An arginine stood at the rim of a leucine-rich helical surface, offering both a positive charge and a long aliphatic stem to anything that settled beside it. It belonged to our target, a DNA-directed RNA polymerase sigma-70 factor from Bacteroidota.

The target sequence was: MLDDASLILQLNTGDKEAFETIYDRYSVDLYKFIFSRIRIKEISEEIVQEIFVSLWAKRESLKIASLSAYLFSASKYQILTYIRSDKVRKRYAAEFVLYLSGRHDNSIEEFINTSDLNSLIEKAITELPEKCQQVFRMSRFEHLTIKEIAERLNISTRTVENYITQSLRHLRLSLGEFLAFLLWLSIYNK

We began with a three-helix minibinder of 64 residues: MTVEELERRVDEILMKSDSSTNIIEDLVELLRLMIEFLKTYDGDNTDELFDAFDRTLPGIDVVL

Here is the predicted structure of the unmutated complex.
């Protein structure tokens, strides 16, 4: 199997097989990355398609040091652009503020009393179930792929994906609640 | 800080495509930026505050 550097050089010459190899190598992982953030199948598929259409269109002039970095950066750009233009996703902050208004829980006050945001994030990570935390750290700190994690832990790639999804959901809630509480204080406590 | 300046600075954090920064560092930078915005926000329009939050919360999703 050719490495990415060789594929980039062949792509630059218009080699259709190199393009197809890049697509086969990355398309599923890009889709999963995008879908985990947008949660709409058709739009996620359209974004993956657009990324590869653009890659082919620019193939001869493109100078890429890392194929993976390029494709995932293009994905991040498209995700952000879509979320900001999609008015259906508005008002998440209002929903969190209403949720907090119905609670009397000291856990959020502990976050505010923390002077070190690193500690706040690390606490959220340590609150994950043991397997979720292990997989999350392997993925984000050790930079292991889903396949590498699955192999090392002797579990299926689907199980690894489920642990990552569970981890991201918890972290999103924890950090979102912190920001919503700051917003709530700004609105109601002058 | 204005909402436009907040959005621009969020974009800079998210679009560091050439940097393999620690995910915690990126999250800290986002949280610190939002805190800075809230401390310096001088208006009294709650809709503007909600809009700023709705524009920055997806940044957490992108970093994660």
């Amino acid at each position: 199997m050719l490495d990415d550097a060789s594929l980039i050089l062949q792509l630059n010459t218009g080699d259709k097989e190199a393009f197809e190899t890049i697509y086969d190598r990355y398309s599923v992982d890009l889709y999963k990355f995008i879908f985990s953030r947008i949660r709409i199948k058709e739009i996620s598929e359209e974004i993956v398609q657009e990324i590869f259409v653009s890659l082919w269109a620019k193939r001869e002039s493109l100078k890429i040091a890392s194929l993976s970095a390029y494709l995932f950066s293009a994905s991040k750009y498209q995700i952000l652009t879509y979320i900001r233009s999609d008015k259906v996703r508005k008002r998440y902050a209002a929903e969190f503020v209403l949720y907090l208004s119905g609670r009397h829980d000291n856990s959020i006050e502990e976050f505010i009393n923390t002077s070190d945001l690193n500690s706040l994030i690390e606490k959220a990570i340590t609150e994950l179930p043991e397997k979720c935390q292990q997989v999350f750290r392997m993925s984000r700190f050790e930079h292991l792929t889903i396949k590498e994690i699955a192999e090392r832990l002797n579990i299926s790639t689907r199980t690894v994906e489920n642990y990552i999804t569970q981890s991201l959901r918890h972290l999103r809630l924890s950090l979102g609640e912190f920001l919503a509480f700051l917003l709530w204080l700004s609105i109601y406590n002058k | 800080m204005t909402v436009e300046e907040l959005e621009r600075r969020v974009d800079e954090i998210l679009m560091k495509s050439d940097s393999s920064t620690n995910i915690i560092e990126d999250l800290v930078e986002l949280l610190r930026l939002m805190i800075e915005f809230l401390k310096t926000y001088d208006g009294d329009n709650t809709d503007e505050l909600f809009d700023a939050f709705d524009r920055t919360l997806p940044g957490i999703d992108v970093v994660l």

All structures and binding effects here were computed, and none was measured.

The first design, F50->Q, came out far behind the start in the prediction. From the binder's third helix, F50 had rested against target L183 and I187. With glutamine the model found no reliable placement, plausibly because a polar amide made a poor cover for those hydrophobic side chains.

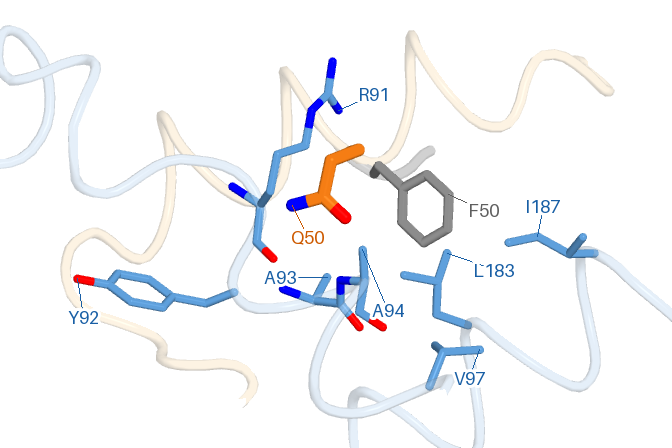
F50->Q is overlaid on the earlier pose near target L183 and I187, with the old side chain gray, the new one orange and target residues blue. Each close-up shows one of several predicted models, with close polar atoms joined by dashes; the text counts only contacts that most of the models share.

L64->F was much less likely to bind, by the model. The binder's terminal leucine had nestled against target L171 and that rim arginine, R172, while its backbone hydrogen-bonded to target R37 and R140. Docking became uncertain, perhaps because a rigid ring could not fit there and preserve those bonds.

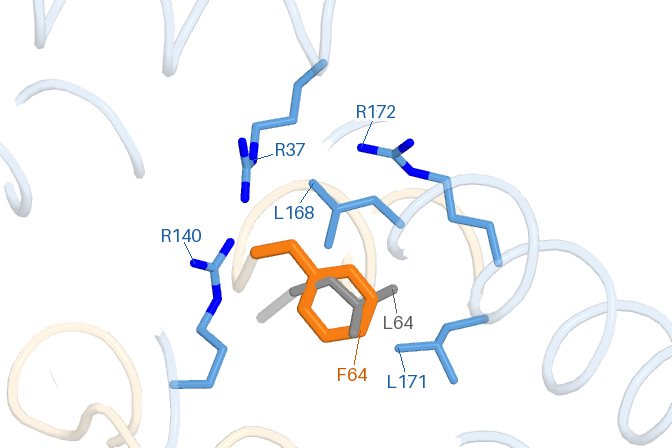
L64->F is shown on the earlier pose among target R37, R140, L171 and R172.

E7->W was predicted to be very damaging. In the binder's first helix, E7 had formed a salt bridge with target R84. Tryptophan removed the charge and added bulk, but without a trustworthy pose the two effects could not be separated.

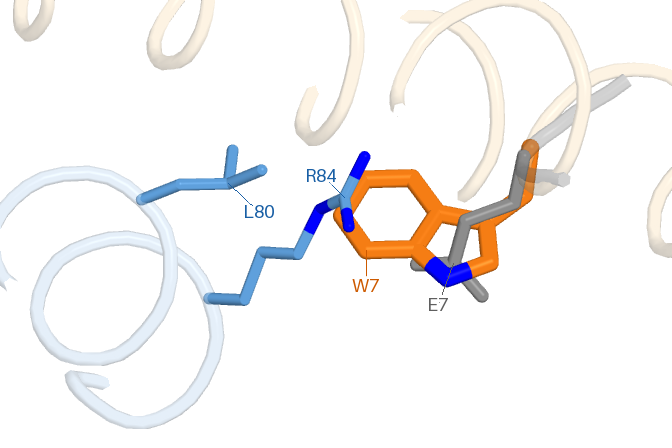
E7->W is placed on the earlier pose beside target L80 and R84.

With D61->G, predicted binding was sharply reduced. Binder D61 had paired its charge with target R172 and made a backbone hydrogen bond to target R37. Glycine left the complex ill-defined, probably by giving up the salt bridge and loosening the end of the helix.

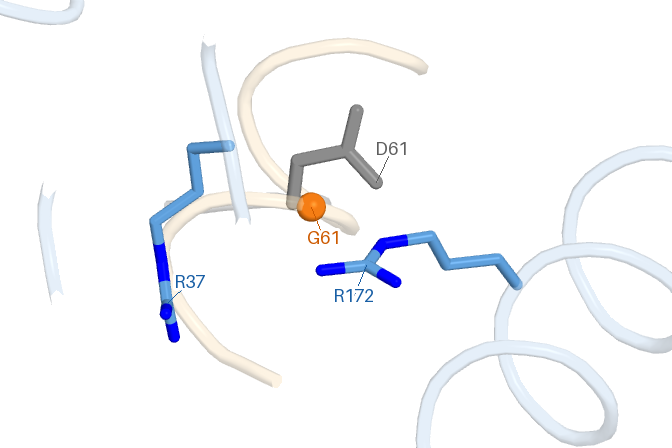
D61->G appears on the earlier pose with target R37 and R172.

E7->D/L31->V/L49->R/L57->V came out behind in the prediction. Binder L31 had sat among target L117, I121, F178 and L179, while L49 met target S186 and L57 met target Y92. The valines may have underfilled the interface, though the shorter acid or the new arginine could also have explained the uncertain docking.

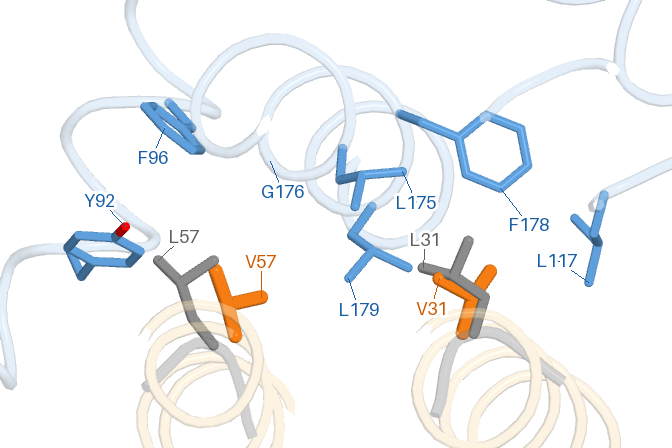
L31->V and L57->V are shown with target Y92, L117, F178 and L179.

D51->Y improved predicted binding and replaced the start as the running best. Binder D51 had only grazed target R91, and the tyrosine held no consistent contact, so local packing did not explain the gain. Elsewhere, binder D54 reached target K90, and E7 lost its salt bridge. Binder R55 gained a hydrogen bond to the backbone of target R84, bringing two positive charges close together.

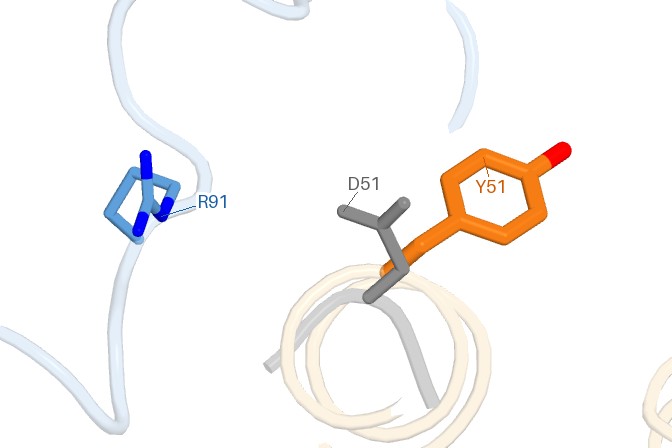
D51->Y is shown next to target R91.

Made on this new background, D11->Y was expected to hurt badly. Binder D11 had formed a salt bridge from the first helix to target R84. A neutral ring could not replace that attraction, which may be why the binder found no settled position.

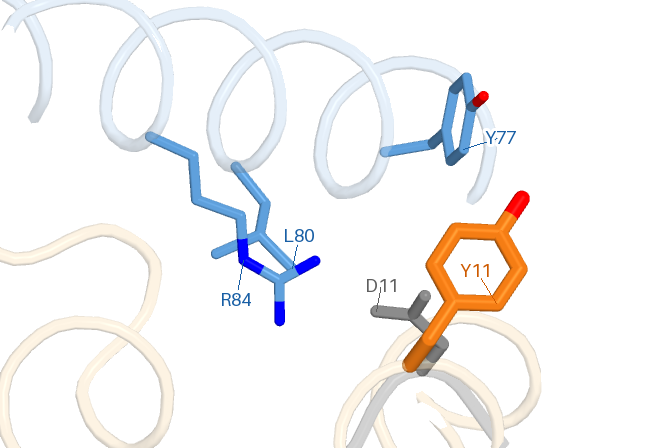
D11->Y is overlaid on the earlier pose near target Y77, L80 and R84.

M15->Y/K16->R/L49->F/D54->E fell far behind in the prediction. Binder M15 had touched target Y77, K16 had brushed target S73, and L49 had leaned on target L183. Binder D54 had hydrogen-bonded to the backbone of target Y92. Every replacement was larger, suggesting crowding, but the structure was too uncertain to locate any.

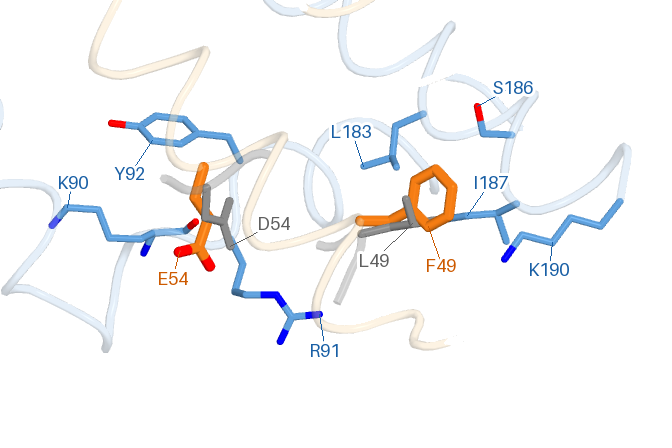
D54->E and L49->F are set on the earlier pose with target K90, Y92 and L183.

Y41->E was far less likely to bind, by the model. This binder loop residue had only skimmed target K190, and an acid might have seemed a good partner for lysine. Yet no dependable complex emerged, and the contacts did not explain why.

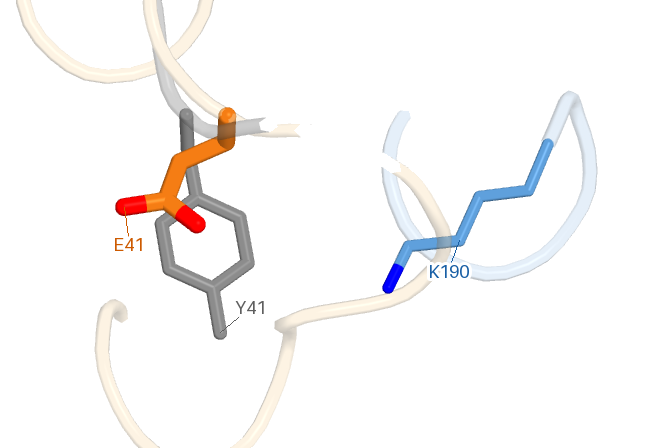
Y41->E appears on the earlier pose beside target K190.

N22->V/I23->F/F50->G/L64->D greatly reduced predicted binding. Binder N22 had lain near target F141, and I23 had packed against target R140 and F141. The design also removed hydrophobic side chains at binder positions 50 and 64, both already sensitive to change. Those losses were likely contributors to its unresolved placement, though neither was isolated.

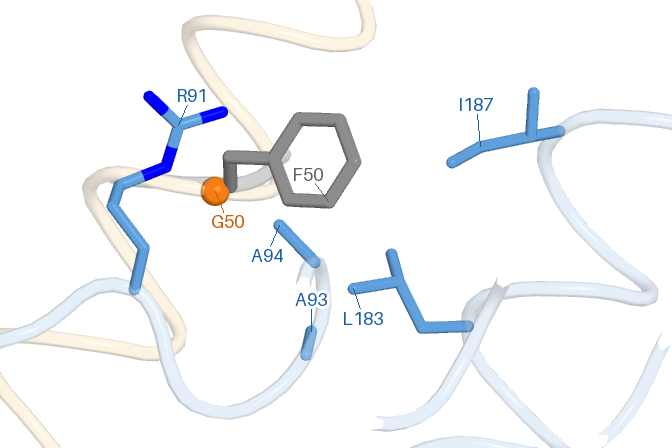
F50->G is shown on the earlier pose near target A93, L183 and I187.

F53->L was predicted to be damaging. The binder's phenylalanine had spanned target A93, L179, A180 and L183, whereas leucine kept only L183. Being hydrophobic was apparently not enough here, and the breadth of the ring seemed to matter.

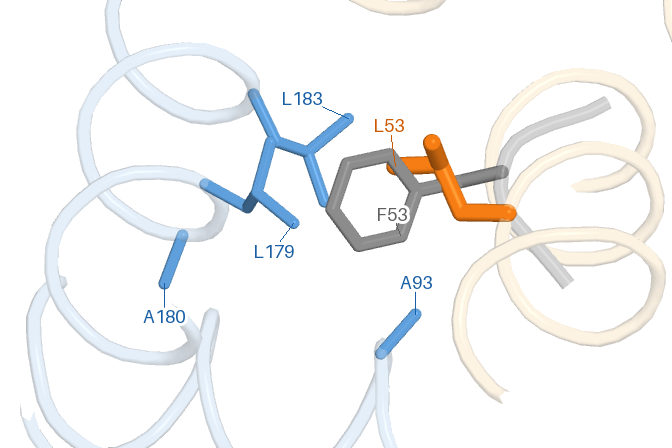
F53->L is shown among target A93, L179, A180 and L183.

L57->W came out behind in the prediction. Binder L57 had lain between target Y92 and L179. Tryptophan instead met target L175, G176 and L179 and hydrogen-bonded to the backbone of target R172. The binder's pose changed too, suggesting that making room for the indole cost more than its contacts returned.

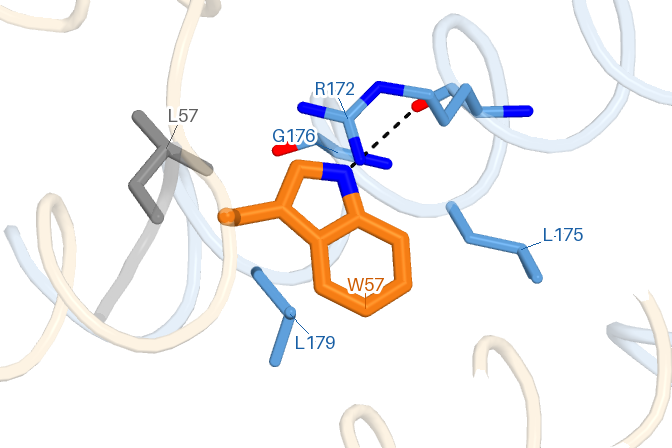
L57->W is shown near target R172, L175, G176 and L179, with the old binder laid onto the new pose.

L49->Y/R55->V/D61->I/L64->R was expected to hurt severely. It altered the binder's partners for target L183 and R84, removed the acid paired with target R172, and put a positive charge where L64 had packed against that arginine. Repulsion was a reasonable guess, but no credible pose was available to check it.

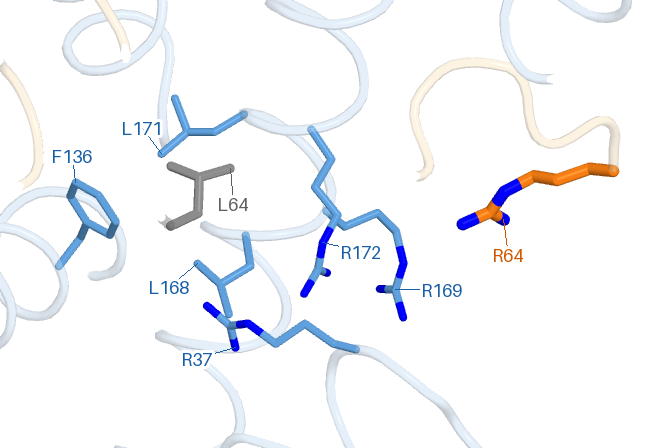
L64->R is overlaid on the earlier pose among target R37, F136, L171 and R172.

With V10->A/F50->I/R55->Y/D61->S, predicted binding was reduced. Alanine lost a glancing contact with target R84. Isoleucine only brushed target R91 and L183, where F50 had covered target A93, L183 and I187. Tyrosine hydrogen-bonded to target R84, and serine kept a hydrogen bond to target R172 in place of the salt bridge. Thinner packing and the lost charge pair were the likeliest costs.

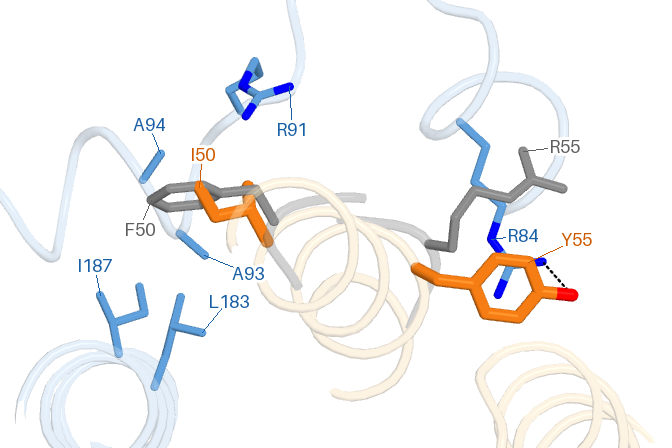
F50->I and R55->Y are shown with target R84, A93, L183 and I187.

R55->Y alone was predicted to be advantageous, and it joined Y51 in the running best. Tyrosine still packed against target R84 and hydrogen-bonded to it, presumably without the repulsion between two arginines. The previous design's setback therefore seemed to come from its other substitutions.

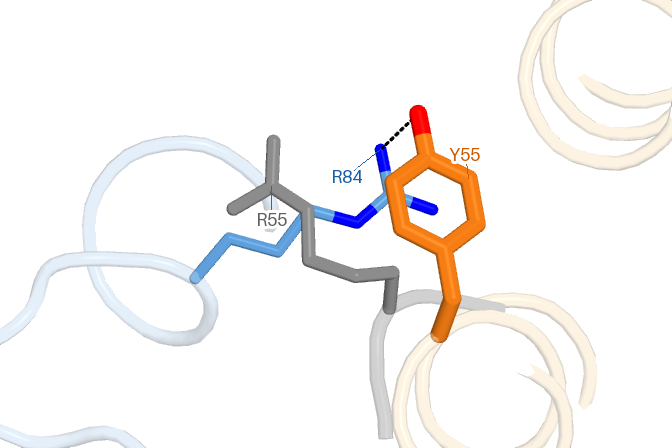
R55->Y is shown beside target R84.

M15->A/S19->E/D54->T/P58->D came out ahead in the prediction, and all four substitutions were carried forward. Binder positions 15 and 19 had no lasting target contact before or after. Threonine traded hydrogen bonds to the backbone of target Y92 and A93 for packing against Y92, while aspartate gave up proline's contact with target I83. Binder F50, F53 and T56 gained target F96, Y99 and L179 respectively, although other contacts lapsed, including binder I35 with target F178. Removing a proline may have let the third helix settle better, but no single substitution could be credited.

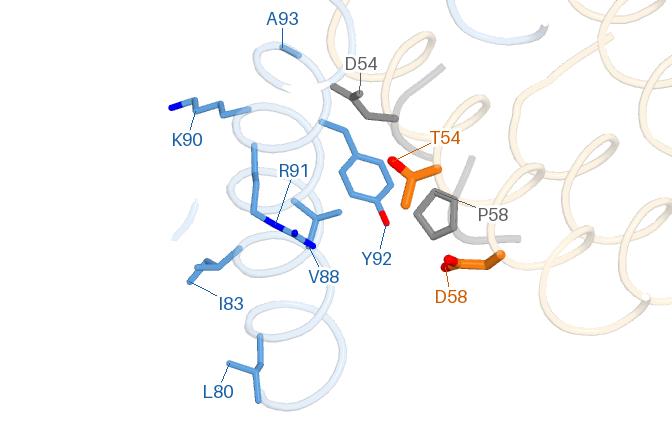
D54->T and P58->D are shown with target I83, R91, Y92 and A93.

L57->Q was less likely to bind, by the model. Leucine had packed against target L179, whereas glutamine only skirted target R91, G176 and L179. Binder F53 also lost target Y99, and T54 lost target Y92. Together with the tryptophan result, this suggested a position suited to a medium-sized hydrophobic side chain.

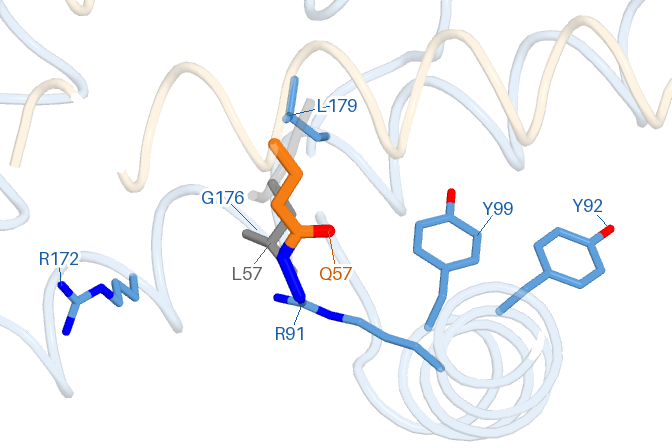
L57->Q is shown among target R91, Y92, Y99, G176 and L179.

The best design overall carried M15->A/S19->E/D51->Y/D54->T/R55->Y/P58->D and finished far ahead of the start in the prediction, with a confidently modelled interface.

Its sequence was: MTVEELERRVDEILAKSDESTNIIEDLVELLRLMIEFLKTYDGDNTDELFYAFTYTLDGIDVVL

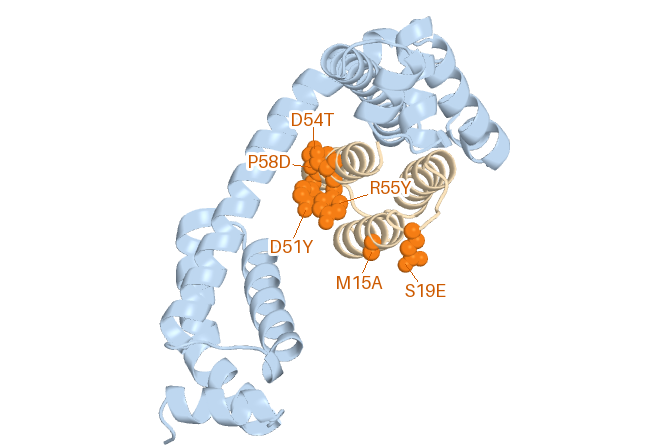
The whole final complex is shown with the target pale blue, the binder pale orange and side chains that differ from the start as orange spheres.

So what did this target want? The predictions favored a broad hydrophobic face on the binder's second and third helices. Binder I24, L27, L31, I35 and L38 covered the target surface around L117, I121 and L182, though none was tested alone. On the third helix, the predictions preferred phenylalanines at 50 and 53 against target L183, and leucine at 57 against target L179. At the rim, they favored an acid at binder 61 and leucine at 64 to meet target R172, and tyrosine over arginine at binder 55. Tyrosines at binder 41 and 51 were preferred for reasons the contacts left open. The changes to avoid were shrinking the hydrophobic anchors or making them polar, forcing large rings into 57 or 64, and removing acids that were paired with the target's arginines.